Substitutions in a minibinder designed against an archaeal nucleotidyltransferase domain-containing protein

The target was a nucleotidyltransferase domain-containing protein from an archaeon.

Target sequence: MSEKIKEVILDTARKYNVEVEKIILFGSRAKGDHKKGSDWDIMVVTKNEIRNEDEDKFWMEIDKKLVELGIIPELIVVPKEIFEKHKRPAYVFYYAEKEGTVLYQD

Starting binder sequence: QSLEELFKKAESLTEMALIEFNYVVGGEIDIEKIKELAKEFRGHQTAKRILIKYLDKAWNAIDNGELTEEKRKELLKELLEKIKEAIKNR

Here is the predicted structure of the unmutated complex.
């Protein structure tokens, strides 16, 4: 499943000319303590800021394709600049990367 | 409780971000209420980005010595209004 999630995101990124820095799986699916039917918490870190309308389209196509894979995605897309600004102890992005599973790193 | 210990109670990135926002603005942290509120963010990328934006604003205010009680109330009020609007429009 994790390989298919990565492929969906990277294929969609190519379609929208989006450069992906990192893909992180977080939550119960990353910790291995998930219940059946639990959500897939996924963060996509883009290299550059994306215009809001284009980010929404990118997000929606990934969400749709992941639902077609048979999962319930909890997806967030954030640019690297924002991700790294808050990547230090006690910040959400630091903890998500530390405790999550990195599916992709460019 | 430290922010790191509070984060261990979160099951999603949205829950963690809400925990951090409440921690930063000095609000009371009720994990069950945060989990309930986090459910409203499901399927709403714009609302999640607004939450991250306001978390950044709160931290910038702290770093600049500008996080007064009035600023804290303003940030919370603005966040809740913008999230409600973003969820309603989607």
């Amino acid at each position: 499943m994790s390989e298919k999630i990565k492929e969906v995101i990277l294929d969609t990124a190519r379609k929208y000319n989006v450069e992906v820095e990192k893909i992180i799986l977080f939550g119960s699916r990353a910790k291995g303590d998930h219940k059946k039917g639990s959500d897939w918490d996924i963060m996509v870190v883009t290299k550059n800021e994306i215009r809001n309308e284009d980010e929404d389209k990118f997000w929606m196509e990934i969400d749709k394709k992941l639902v077609e894979l048979g999962i319930i995605p909890e997806l967030i897309v954030v640019p690297k600049e924002i991700f790294e600004k808050h990547k230090r102890p006690a910040y959400v992005f630091y903890y998500a990367e530390k405790e999550g599973t990195v599916l992709y790193q460019d | 409780q430290s922010l790191e210990e509070l984060f261990k109670k979160a099951e999603s990135l949205t829950e963690m971000a809400l925990i951090e926002f409440n921690y930063v603005v000095g609000g009371e942290i009720d994990i069950e209420k945060i989990k309930e509120l986090a459910k409203e963010f499901r399927g709403h990328q714009t609302a999640k980005r607004i939450l991250i934006k306001y978390l950044d604003k709160a931290w910038n205010a702290i770093d600049n010595g500008e996080l007064t009680e009035e600023k804290r109330k303003e940030l919370l009020k603005e966040l809740l209004e913008k999230i409600k609007e973003a969820i309603k429009n989607r």

All structures and binding effects described here were computed rather than measured.

The binder mutant M16F+Q45R would be expected to bind about as tightly as the starting design. In helix 2, F16 kept the methionine's packing on target V92 and Y95 but not on F26. In helix 4, R45 gave up hydrogen bonds to target E55, W59 and the V77 backbone, and instead formed a salt bridge with target D56 while lying against W59 and M60. Gains and losses may have cancelled, and neither substitution was retained.

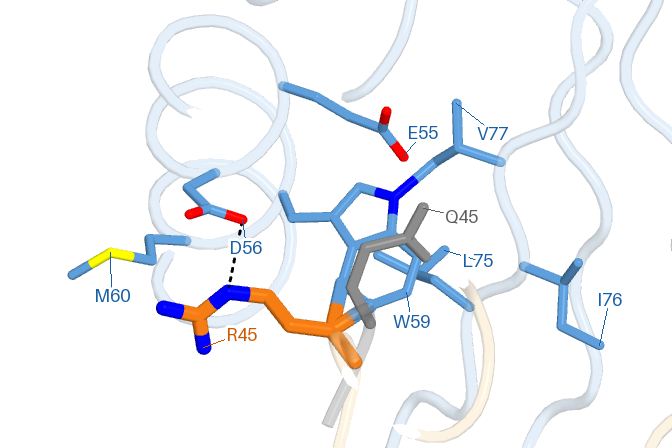
Q45R with target E55, D56, W59, M60 and V77, showing the old side chain in gray, the new one in orange and target residues in blue. The close-ups each come from a single predicted structure, whose polar contacts are dashed; only those that persist from model to model count as bonds in the text.

The predicted effect of M16P was much weaker binding. M16 had rested on target F26, V92 and Y95, whereas the mutant could not be placed reliably on the target. Proline lacks the amide hydrogen needed for helical hydrogen bonding and probably distorted helix 2. The starting design was kept.

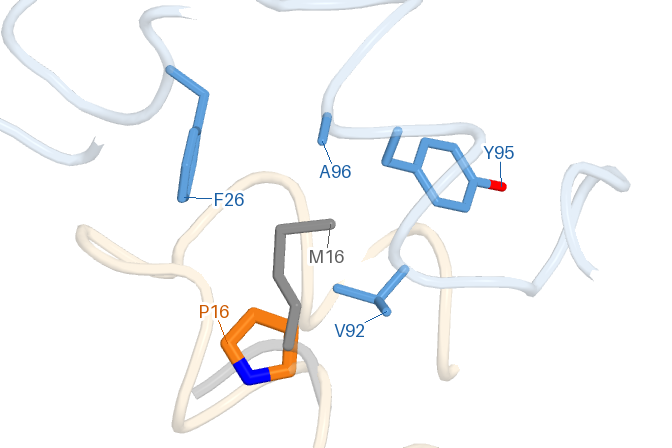
M16P with target F26, V92, Y95 and A96.

L13Y was predicted to match the starting design. L13, in helix 2, sat against target F26, M43 and A96, and the tyrosine preserved these contacts while also reaching I42 and I76. This hydrophobic patch apparently had room for a ring without rewarding the extra bulk, and leucine stayed.

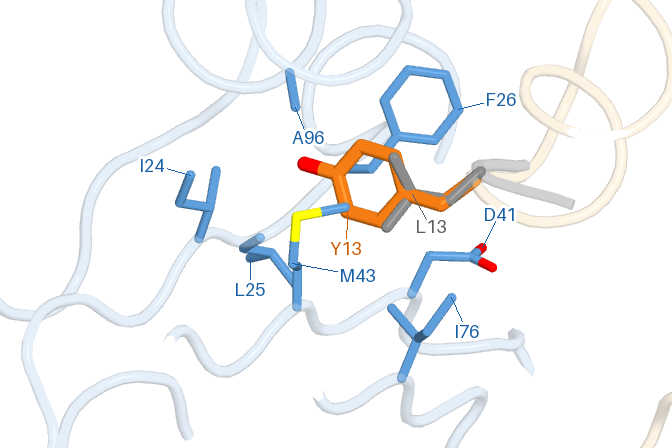
L13Y with target F26, M43, I76 and A96.

One would expect the D56T mutant to bind about as well as the starting design. Binder D56, in helix 4, had formed a salt bridge with target K85 and a hydrogen bond with H86, while the neutral threonine only grazed I82 and H86. Those polar bonds may have added little, or a new salt bridge from binder R49 to target D56 may have compensated. The substitution was not adopted.

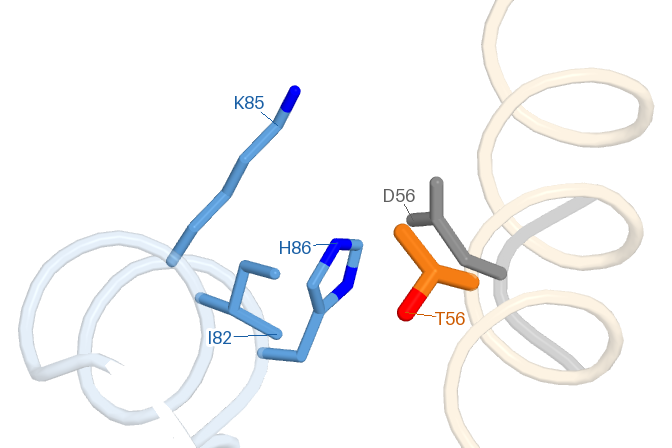
D56T with target I82, K85 and H86.

D63S was expected to make binding neither stronger nor weaker. Binder D63, further along helix 4, had only brushed target R88, and the serine made no lasting contact. So marginal a charge pairing probably left little to lose, and the starting design remained the best so far.

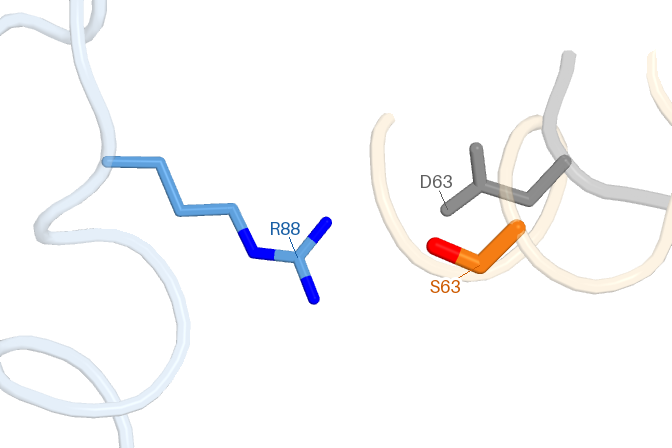
D63S with target R88.

K48V was also computed to be on a par with the starting design. Binder K48, in helix 4, had paired with target E74, donated a hydrogen bond to the L75 backbone and lain against I76. Valine kept only the I76 contact, while binder T14 gained a hydrogen bond to target E74. The lysine's polar bonds thus seemed dispensable here, but valine offered no advantage and was set aside.

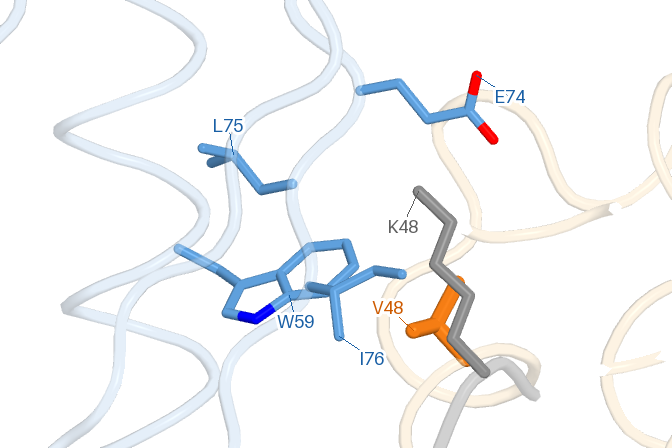
K48V with target E74, L75 and I76.

The L3K mutant would be expected to bind about as tightly as the starting design. In helix 1, the lysine kept the leucine's contact with target A90 and added a hydrogen bond to its backbone. Binder F7, however, came away from target A90, Y91 and V92, which may have offset the new bond. L3 was retained.

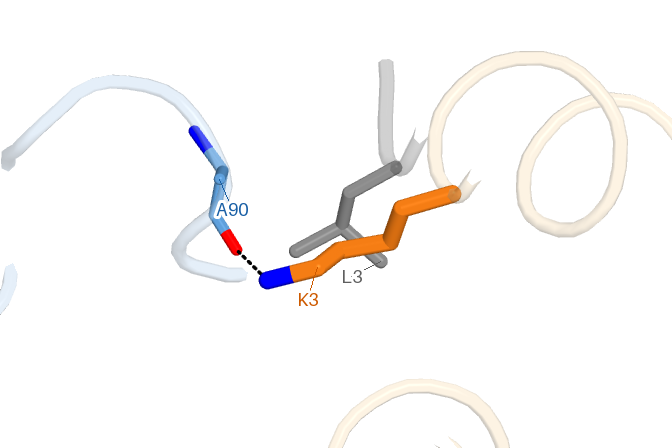
L3K with target A90.

The predicted effect of A17I was stronger binding. The alanine, in helix 2, had scarcely reached target V92, whereas the isoleucine packed against it, and binder L13 gained a backbone hydrogen bond to target D41. The larger branched side chain plausibly filled a gap over a nonpolar surface. This mutant became the best design so far and the parent of the next mutant.

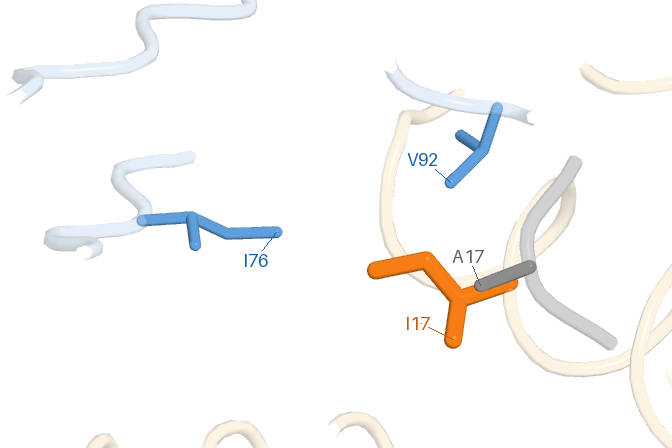
A17I with target I76 and V92.

E20L+K48R was predicted to fall far short of the best design so far. In helix 2, L20 packed on target Y91 and V92 but lacked the glutamate's hydrogen bond to the V92 backbone. R48 kept the contacts with target L75 and I76 but lost the E74 salt bridge, and binder I52 came away from target F93. Since K48V had shed the same salt bridge without evident cost, that loss alone was an unlikely explanation. Neither substitution could be singled out, and both were discarded.

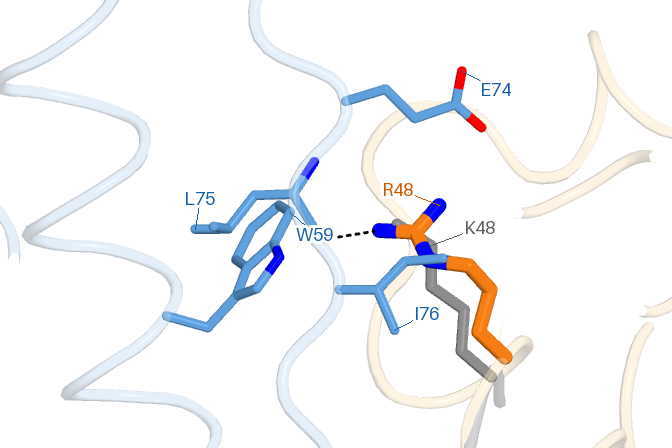
K48R with target W59, E74, L75 and I76.

One would expect L13A+D56E to bind about as tightly as the best design so far. A13 no longer reached target M43 or I76 but kept the F26 contact and the backbone hydrogen bond to D41. Binder E56 preserved the salt bridge to target K85 and traded contact with H86 for P89. Together with the earlier single mutants, this suggested that both positions tolerated a range of side chains. Neither change was kept.

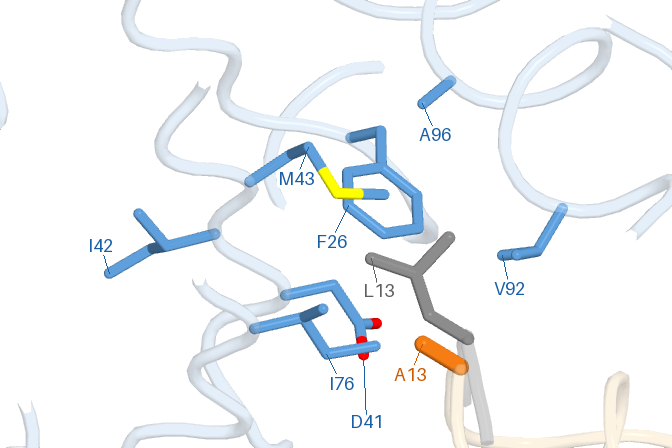
L13A with target F26, D41, M43 and I76.

L13M+I52F was expected to weaken binding. M13 kept the leucine's contacts and added target A96. In helix 4, I52 had packed on target F93, and the phenylalanine extended to I76 and V78 as well, while binder R49 left target E49 and P79 for N52 and D56. Broader packing therefore did not mean a better fit. Given the tolerance of position 13, crowding by F52 was a plausible cause, although it was not tested alone. The pair was dropped.

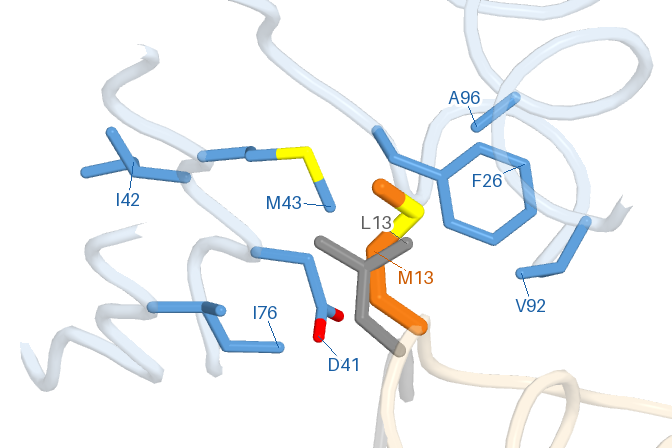
L13M with target F26, D41, M43, I76 and A96.

E11Y+T14D was computed to underperform the best design so far. Binder loop residue 11 stayed at the fringe of the interface, with the glutamate skimming target D41 and the tyrosine also skimming F26, G27 and S28. In helix 2, T14 had lightly touched target E74 and I76, and the aspartate placed a negative charge beside E74. That repulsion may have contributed, as may the loss of the backbone hydrogen bond between binder L13 and target D41. Neither substitution was carried forward.

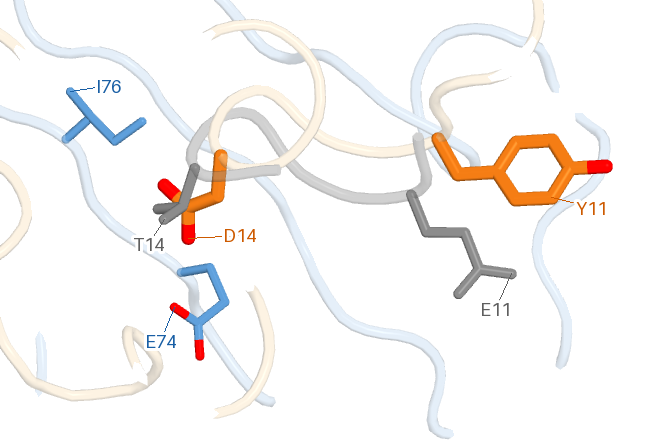
E11Y+T14D with target E74 and I76.

The E20A mutant would be expected to bind about as well as the best design so far. Binder E20 had lain against target Y91 and hydrogen-bonded to the V92 backbone, whereas alanine made no lasting contact. Burying a carboxylate costs hydration, which may have cancelled much of that bond's value. The result also suggested that losing this bond did not by itself explain the E20L+K48R outcome. E20 stayed.

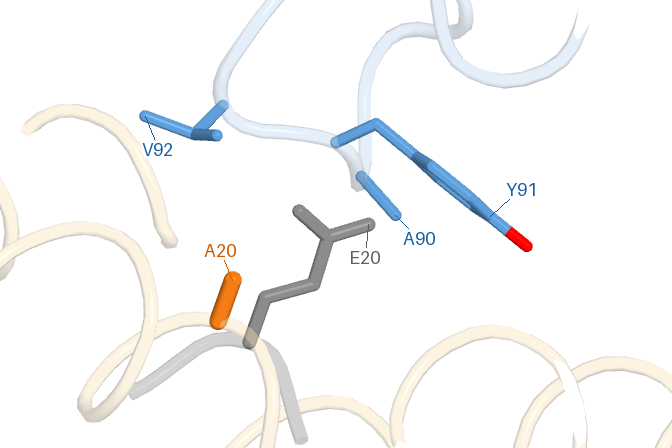
E20A with target A90, Y91 and V92.

The computed effect of E11D+I17D was weaker binding. Binder D11, like the glutamate, made only glancing contact, here with target G27 and D41. D17 gave up the isoleucine's packing on target V92 and left a carboxylate near that residue and I76. A charge facing nonpolar side chains was a plausible cause, consistent with the gain from A17I, although a contribution from D11 could not be excluded. Both were rejected.

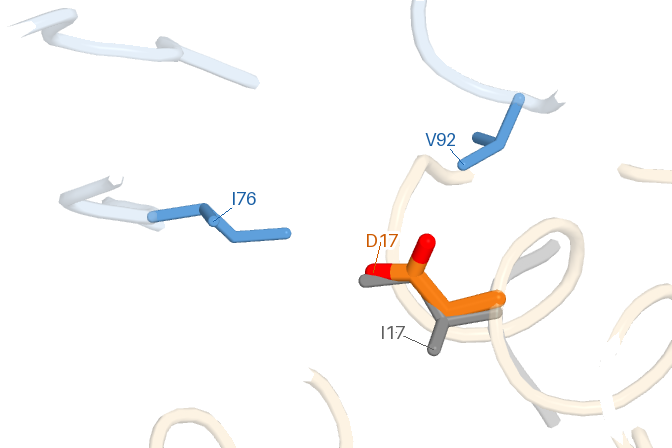
I17D with target I76 and V92.

M16N was predicted to outperform the best design so far. The methionine had packed on target F26, V92 and Y95, while the asparagine only grazed F26 and V92. Elsewhere, binder I17 gained target I76 and binder R49 hydrogen-bonded to target N52, although binder R42 lost its salt bridge with target E74. The contacts at position 16 did not explain the improvement, but a smaller residue that, unlike proline, could maintain the helix may have let its neighbors settle closer. M16N was carried forward with A17I.

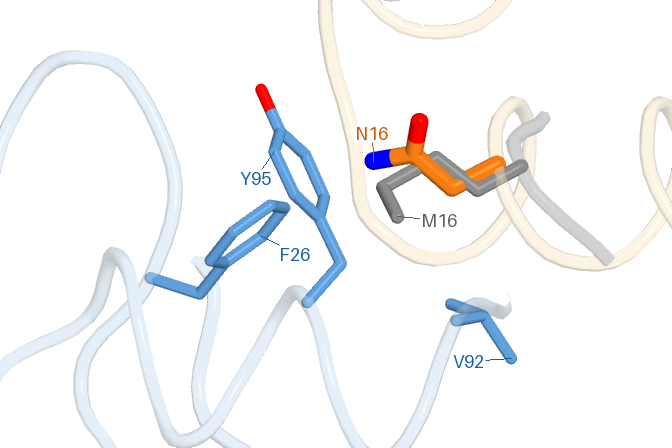
M16N with target F26, V92 and Y95.

One would expect the N22Y mutant to bind more tightly than the best design so far. Neither side chain at this helix 2 position made lasting contact with the target, but the adjacent binder Y23 now packed on target Y91, and binder R42 on target E74. Any benefit was presumably indirect, perhaps through the positioning of the helix. N22Y was added to the design.

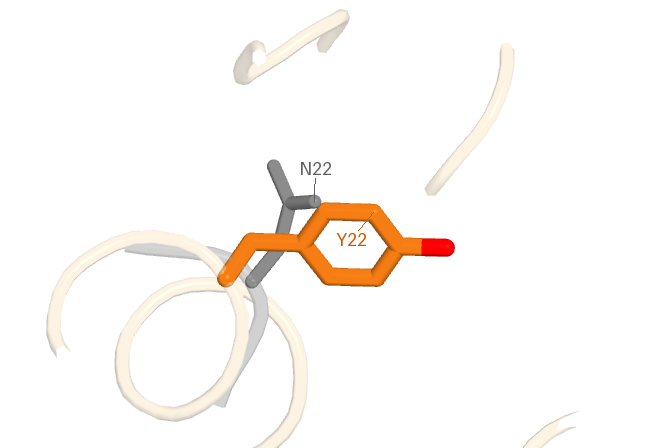
N22Y, with no target residue close enough to be drawn.

K53Y+L79F was predicted to strengthen binding further. Neither binder position 53, in helix 4, nor 79, in helix 5, engaged the target steadily before or after, although binder R42 regained its salt bridge with target E74. The aromatic side chains may have altered the binder's own packing, but the contacts offered no direct explanation and the two effects could not be separated. Both were kept.

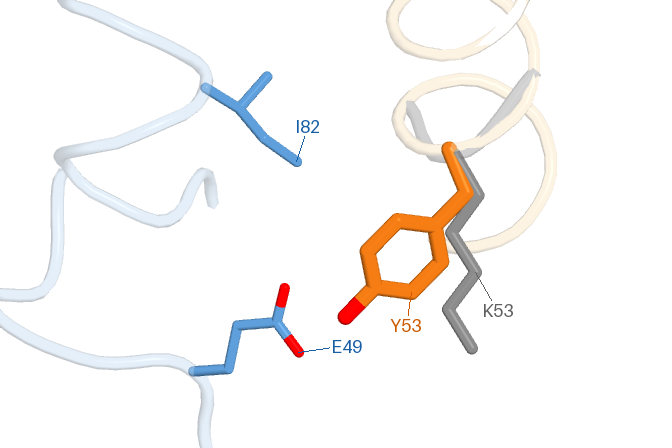
K53Y with target E49 and I82.

This last mutant was the best design overall. It carried M16N+A17I+N22Y+K53Y+L79F, had a confidently modelled interface and was predicted to bind far better than the starting design.

Final binder sequence: QSLEELFKKAESLTENILIEFYYVVGGEIDIEKIKELAKEFRGHQTAKRILIYYLDKAWNAIDNGELTEEKRKELLKEFLEKIKEAIKNR

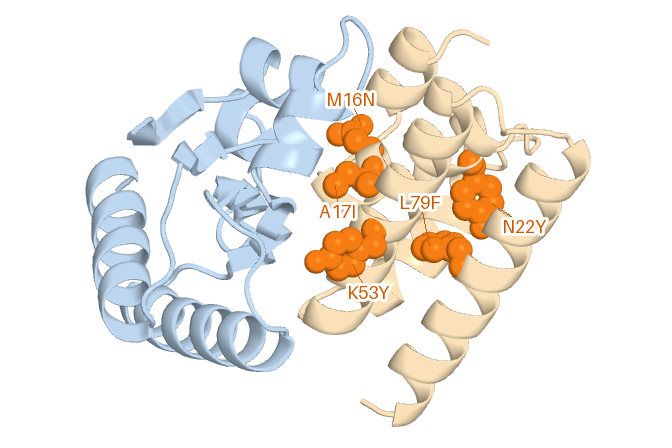
The final complex, with the target in pale blue, the binder in pale orange and the side chains that differ from the start as orange spheres.

Overall, the predictions favored a binder that covered the target's hydrophobic surface with side chains of fitting size. Binder F7, L13, I17 and I52 carried much of this packing, over target F26, M43, I76, V78, I82, Y91, V92 and Y95, while binder L3, Y23 and W59 also met target Y91. The clearest preference was for a branched nonpolar residue at position 17. Asparagine was favored over methionine at 16, whereas 13 accepted both small and aromatic residues. Aromatic side chains at 22 and at the 53 and 79 pair were favored despite making no steady target contact.

Polar contacts surrounded this surface. Basic binder R42, K48 and R49 faced target D39, E74, E55 and D56, and binder Q45 hydrogen-bonded to target E55 and the L75 backbone. Binder E20, D56, N60 and D63 met the target's V92 backbone, H86, K85 and R88, respectively, although binder positions 20, 48, 56 and 63 could each be replaced singly with little predicted effect. The predictions argued most clearly against proline at 16 and the combination E20L+K48R. Less certainly, because these changes were made only in pairs, they disfavored an acid at 14 beside target E74, an acid at 17 against target I76 and V92, and a bulky ring at 52.